User: A phenylalanine on a helix is the only aromatic residue at a site on 6-carboxy-5,6,7,8-tetrahydropterin synthase from Lactobacillaceae. I want to understand what suits a nanobody binder there.

Target: MSNKVLTYRLRTFINATHAVRWQGVQGVAHPHTWELILDIQPMTYPQPMKFEDIETVINDSIAVFSGEFLNTVAPFDDINPTLENFAEVLFDILTTALLKISCQLLDLSVGESPTRFINIALAQD

Starting nanobody: QLQLVESGGGLVQAGGSMRLSCAASRNISLLRMGWHRQAPGKQRELVAKIFLRFITYADSVKGRFTISRDNTKNTVYLQMNSLKVEDTAVYYCAALNMFSGETYWGQGTQVTVSS

The predicted pose of the binder on its target:
Amino acid sequence: MSNKVLTYRLRTFINATHAVRWQGVQGVAHPHTWELILDIQPMTYPQPMKFEDIETVINDSIAVFSGEFLNTVAPFDDINPTLENFAEVLFDILTTALLKISCQLLDLSVGESPTRFINIALAQD
Amino acid sequence: QLQLVESGGGLVQAGGSMRLSCAASRNISLLRMGWHRQAPGKQRELVAKIFLRFITYADSVKGRFTISRDNTKNTVYLQMNSLKVEDTAVYYCAALNMFSGETYWGQGTQVTVSS
Repeated sequence: MSNKVLTYRLRTFINATHAVRWQGVQGVAHPHTWELILDIQPMTYPQPMKFEDIETVINDSIAVFSGEFLNTVAPFDDINPTLENFAEVLFDILTTALLKISCQLLDLSVGESPTRFINIALAQD
Repeated sequence: QLQLVESGGGLVQAGGSMRLSCAASRNISLLRMGWHRQAPGKQRELVAKIFLRFITYADSVKGRFTISRDNTKNTVYLQMNSLKVEDTAVYYCAALNMFSGETYWGQGTQVTVSS
């Protein structure tokens, strides 16, 4: 007997600029195309969900960052907008939003470039 | 619309403790909540703010004040210990809705610290 789990994998992007702060001093601003990869488990399985419905929730949740200088957008007007902090904030925002449509975010990868990603996943057990 | 109602203010002797509460009219889990204060003749200043797990305190209150939240009660707290006369002010609860960009303020609660 194998336990199969259906997850949806969705990819989206945020175009945003950030400047990491060093000892409280804002560094050089860098634009990125931030890549997000989400593994999402629907709680409604086996009832199918439309990708468009999930994508709408995802994109609405992150739209506040699109085209912005992150350092001026809450919470990064206070929190240092590092890759790690951005990924953690995005994970919590997306988790909350996806729960509203009965979906659990299992895994989030956030990339500042094609070669630099951080991954946040729910701890099992 | 979001409404914020502060409570818990009053008169307290220096060295004492007091807990402020801010009840929100709806869910606060994705709001940046905060406490500000305004002493007579002075500008309103940040005391503490909280968003998710990220907390920031003004230097003047670090180690003495603690902000916390209970999302199930839509309530934010400010525990104030080791109170000083200079902590006397009207304390305001604030909320920033990061999706709309809107900031909401409560009516304020007076805290008076007597020597």

Reply: All structures and binding effects here are computed, not measured. Each mutant is made from the best design so far and compared with it, and only improvements carry forward. Numbering is sequential along each chain, not an antibody scheme.

User: Does F54W, in the binder's CDR2 loop, tend to improve or spoil binding?

Reply: It improves predicted binding greatly. The starting design has no reliable pose, whereas W54 settles against target I79, N85, E88 and V89. The larger ring plausibly spans this partly hydrophobic, partly polar patch better. W54 is kept.

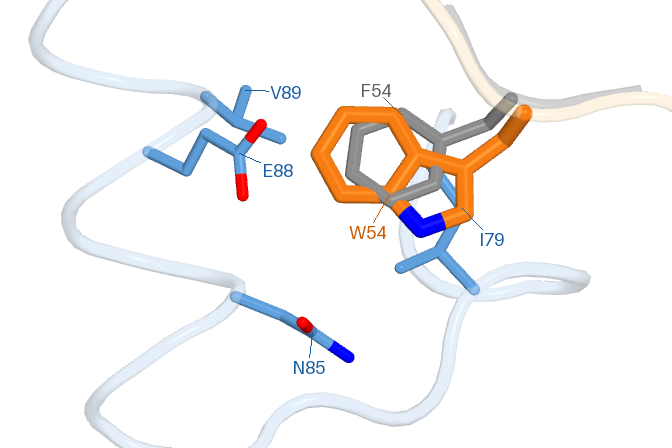
F54W, with the old side chain gray, the new one orange, and target I79, N85, E88 and V89 blue. Only one of the repeated predictions is pictured each time, with dashes for its possible hydrogen bonds; the text goes by what most predictions agree on, which may be fewer bonds.

User: I'm thinking about T56Y in CDR2. Worth it?

Reply: Probably not; binding is predicted to fall sharply. T56 hydrogen-bonds to target D78, but the mutant cannot be placed with confidence, so the cause is unclear.

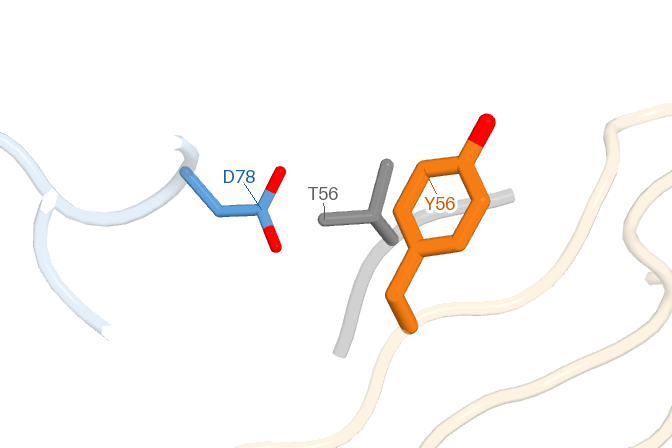
T56Y beside target D78.

User: What would you anticipate from T56R?

Reply: Essentially no predicted change. Arginine forms a salt bridge with target D78 and a hydrogen bond to its backbone, apparently an even trade for threonine's hydrogen bond. T56 stays.

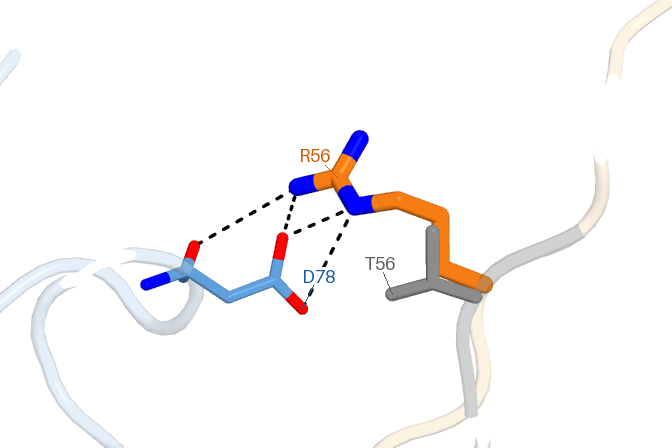
T56R beside target D78.

User: Does S29Y, in CDR1, leave binding increased, decreased or unchanged?

Reply: Increased, by prediction. Serine only grazes target T96, while tyrosine lies against target D92 and hydrogen-bonds to it. Its longer reach probably puts an underused position to work. Y29 is kept.

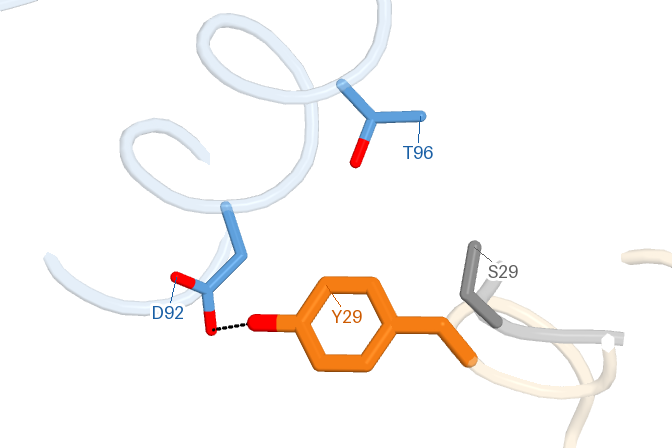
S29Y with target D92 and T96.

User: Is W54N bad news for the binder?

Reply: Yes, the prediction is far worse. Tryptophan covers target I79, N85, E88 and V89, and with asparagine no dependable pose emerges. A small polar amide presumably cannot replace that broad surface.

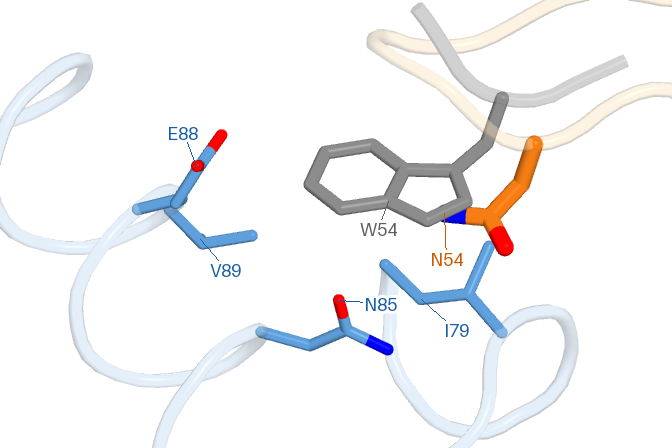
W54N with target I79, N85, E88 and V89.

User: Would the binder bind better or worse after T56F?

Reply: Neither; it is expected to be similar. The hydrogen bond to target D78 gives way to packing against D78 and I79, and binder R32 gains a salt bridge to D78. Since phenylalanine is tolerated, ring size alone seems not to explain tyrosine's result. T56 remains.

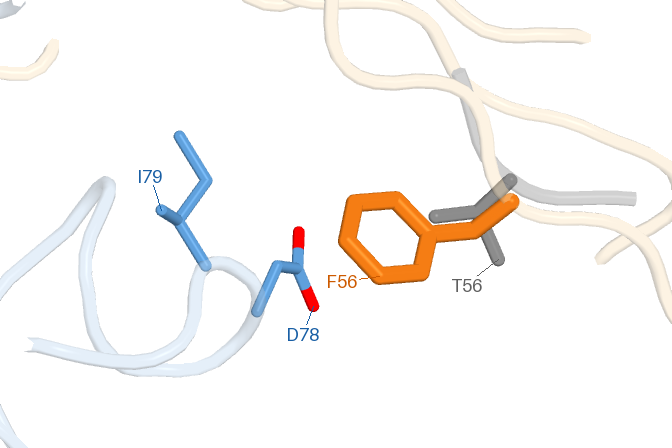
T56F with target D78 and I79.

User: Does L96Y, in CDR3, tend to help or spoil binding?

Reply: It helps, according to the prediction. Leucine hardly reaches target A74, whereas tyrosine rests on it, and binder M98 gains contact with target F65. The ring may both fill space and position the loop. Y96 is kept.

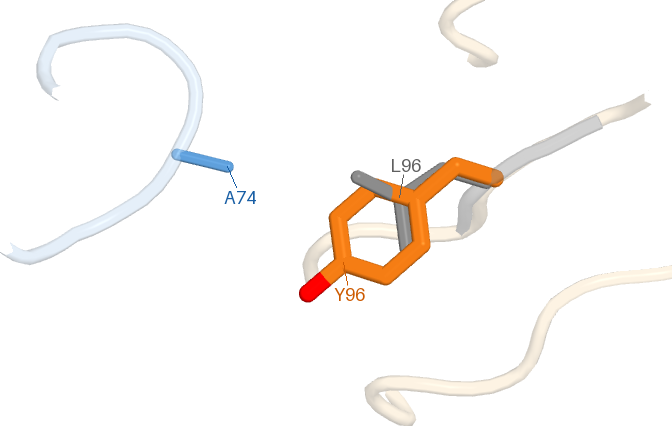
L96Y beside target A74.

User: Is R32Y in CDR1 worth making?

Reply: Probably not; predicted binding drops. Arginine forms a salt bridge with target D77. Tyrosine instead leans on target P75 and D78 and hydrogen-bonds to D78, which seems a poorer match for this acidic stretch than a positive charge.

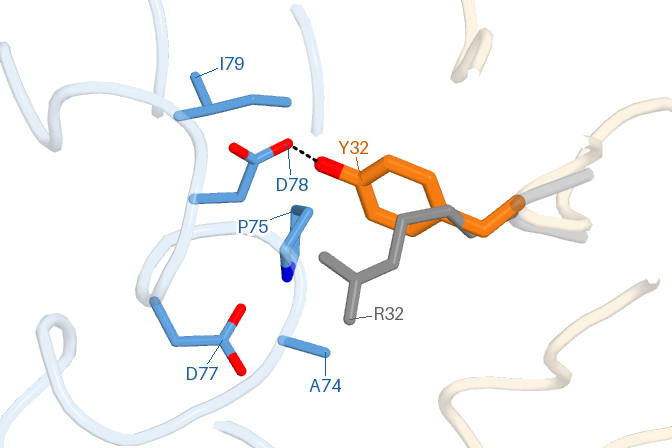
R32Y with target A74, P75, D77, D78 and I79.

User: What outcome would you expect from L52H in CDR2?

Reply: A steep predicted decline. Leucine sits against target V89 and D92. Histidine still touches D92 and adds a hydrogen bond to it, but both this position and binder F51 lose V89. That hydrophobic contact likely matters more than the added bond.

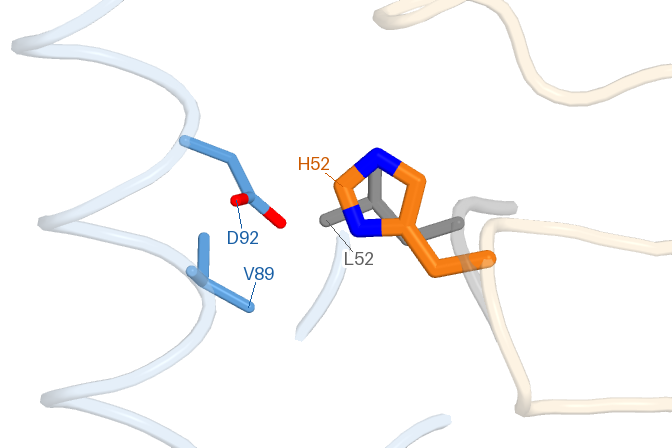
L52H with target V89 and D92.

User: Classify binding after W54V as increased, decreased or unchanged.

Reply: Greatly decreased, as modelled. Valine retains target I79 but gives up N85, E88 and V89, and a new salt bridge from binder R32 to target D78 does not compensate. Position 54 appears to need breadth as well as hydrophobicity.

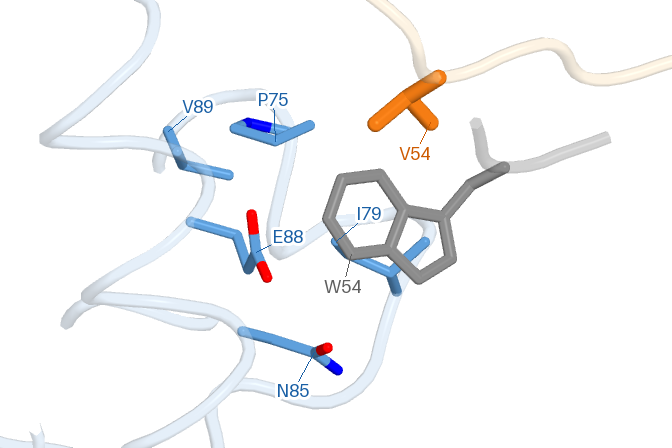
W54V with target P75, I79, N85, E88 and V89.

User: Is the CDR2 replacement R53K bad news?

Reply: No, it is predicted to be neither good nor bad. Lysine preserves the salt bridge to target E88, though not arginine's packing there or its hydrogen bond to target N85. Binder F51 also loses target I79. The charge may be what counts, and R53 stays.

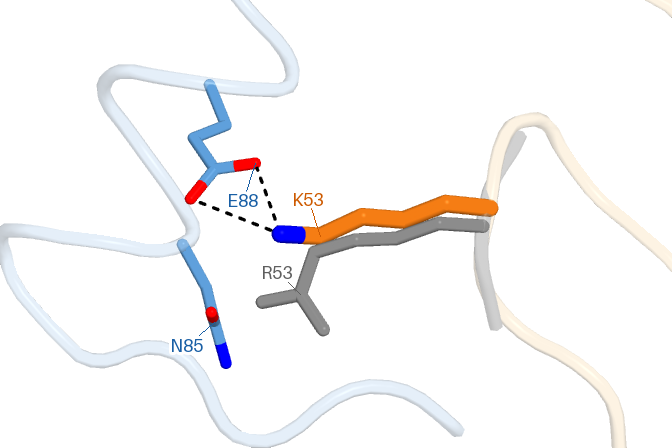
R53K with target N85 and E88.

User: Better or worse after L52Y?

Reply: Much worse, the prediction says. Leucine's fit against target V89 and D92 is replaced by an uncertain pose. Together with histidine, this suggests that polar rings suit the spot poorly.

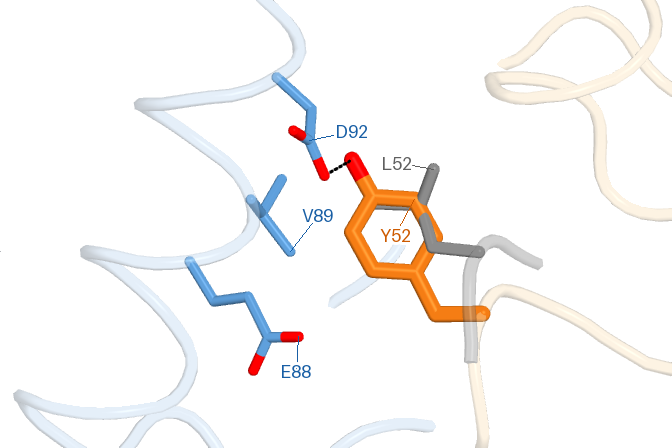
L52Y with target E88, V89 and D92.

User: Does M98D, in CDR3, improve binding or spoil it?

Reply: It spoils predicted binding severely. Methionine nestles among target F65, A74, P75 and I93, and the mutant has no trustworthy pose. Burying a short, charged side chain among these nonpolar residues is probably costly.

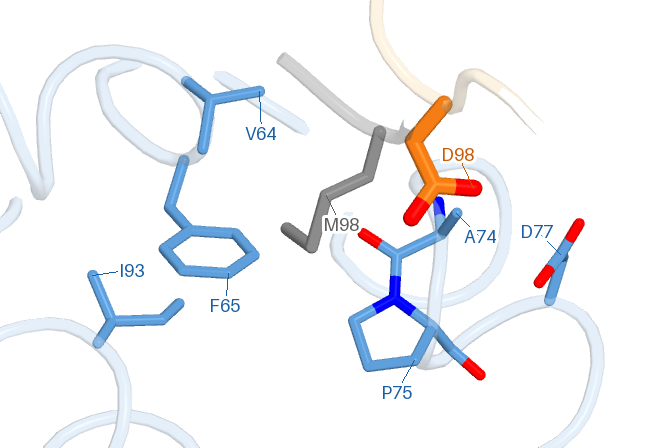
M98D laid onto the earlier design's pose, with target V64, F65, A74, P75, D77 and I93.

User: How about L30V in CDR1? Worth it?

Reply: Probably not; weaker binding is predicted. Leucine contacts target D92, I93 and T96, while valine keeps only I93 and T96. It is also hydrophobic, but seemingly too short.

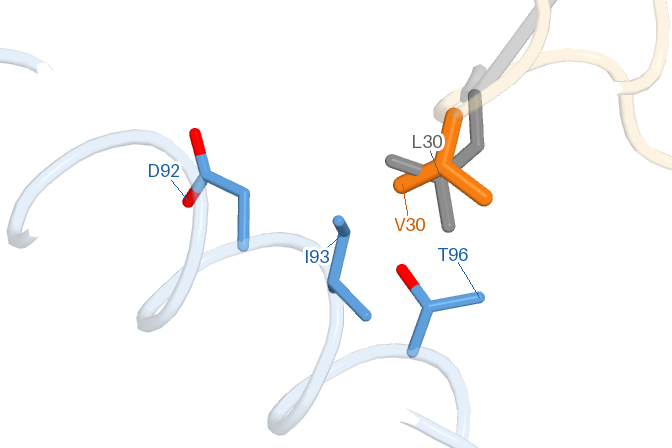
L30V with target D92, I93 and T96.

User: What do you anticipate for Y96F?

Reply: Essentially no change in computed binding. Either ring rests on target A74, suggesting that the hydroxyl contributes little. The best design so far keeps Y96.

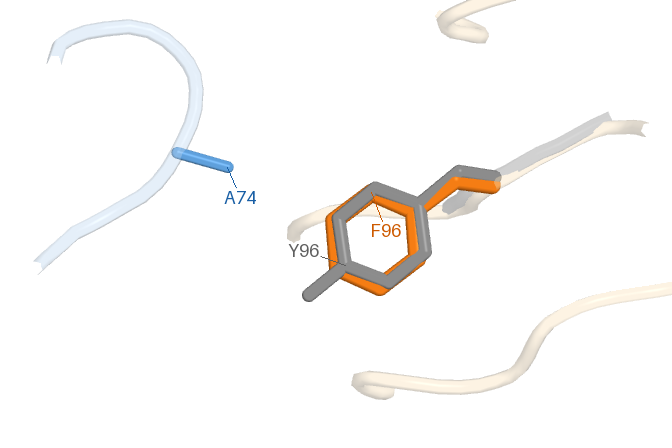
Y96F beside target A74.

User: How would you classify the effect of F51W, in CDR2, on binding?

Reply: As a large predicted decrease. Both rings touch target P75, I79 and V89, but with tryptophan, binder L30 loses target D92 and binder L52 loses target V89. The extra bulk may push those neighbours out of place.

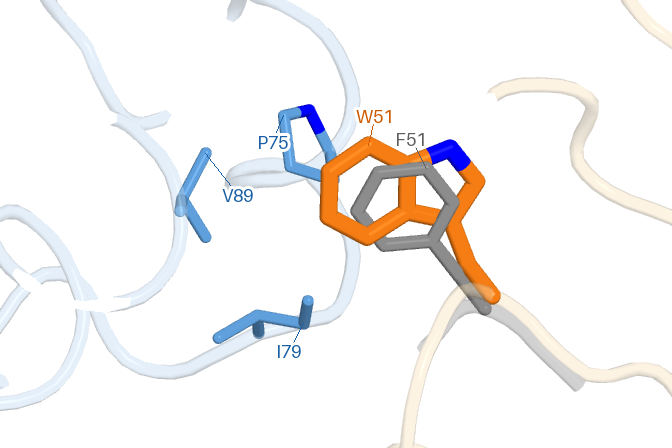
F51W with target P75, I79 and V89.

User: Would L30D be bad news?

Reply: Yes, a large loss is predicted. Aspartate abandons leucine's contacts with target D92, I93 and T96 and merely brushes target K100, while binder F51 loses target V89. Lost hydrophobic surface and repulsion from D92 are plausible causes.

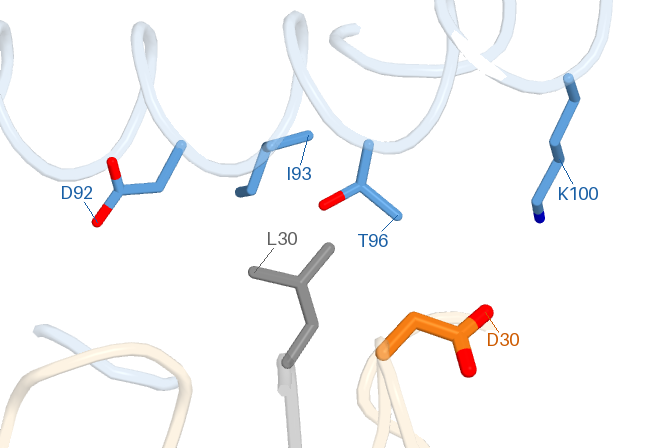
L30D with target D92, I93, T96 and K100.

User: Would binding be better or worse with L30W?

Reply: Far worse, by prediction. Where leucine fits against target D92, I93 and T96, tryptophan yields no convincing pose. Given valine and aspartate too, the position seems sensitive to both size and polarity.

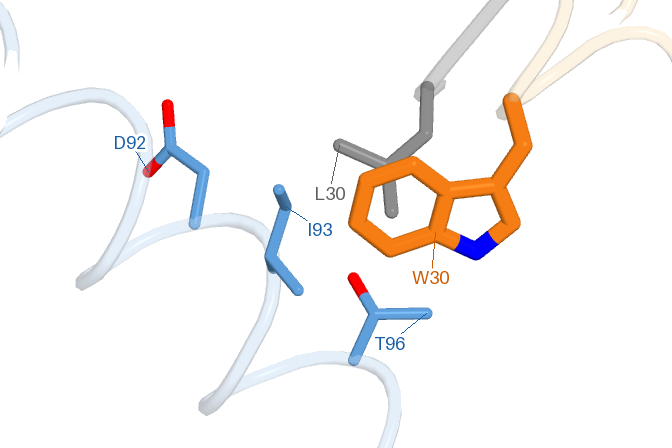
L30W with target D92, I93 and T96.

User: Which design comes out best overall?

Reply: The S29Y+F54W+L96Y mutant, which has a confidently modelled interface and is predicted to bind far better than the start.

Its sequence: QLQLVESGGGLVQAGGSMRLSCAASRNIYLLRMGWHRQAPGKQRELVAKIFLRWITYADSVKGRFTISRDNTKNTVYLQMNSLKVEDTAVYYCAAYNMFSGETYWGQGTQVTVSS

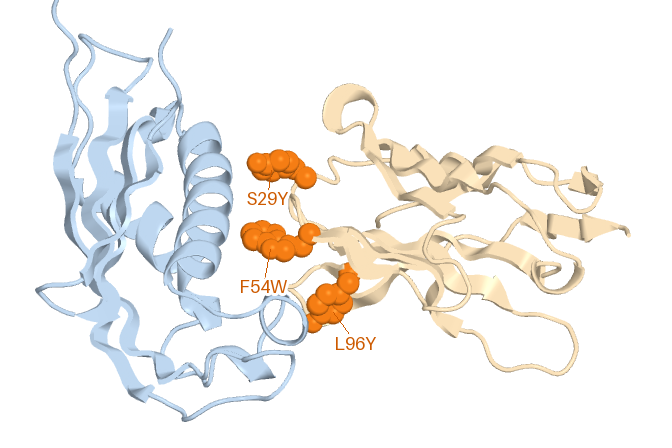
The whole final complex, with the target pale blue, the binder pale orange and side chains that differ from the start as orange spheres.

User: What does this target want from a binder?

Reply: The predictions favor a closely fitted hydrophobic centre. In the binder, that means a broad tryptophan at 54 over target I79, N85, E88 and V89, with phenylalanine at 51 and leucine at 52 also on V89. Leucine at 30 covers target D92, I93 and T96, and methionine at 98 fills the patch around target F65. Binder F99 meets target V64 and I93, though no mutant tests it.

Around that centre, they favor tyrosine at 29 against target D92, tyrosine or phenylalanine at 96 on target A74, and positive charges facing the target's acids: R32 for D77, arginine or lysine at 53 for E88, and the untested K49 for D78. Binder position 56 accepts threonine, arginine or phenylalanine, but not tyrosine.

They argue against shrinking binder residues 30 or 54, enlarging 30 or 51 to tryptophan, putting aspartate at 30 or 98, placing polar rings at 52, or trading R32 for tyrosine.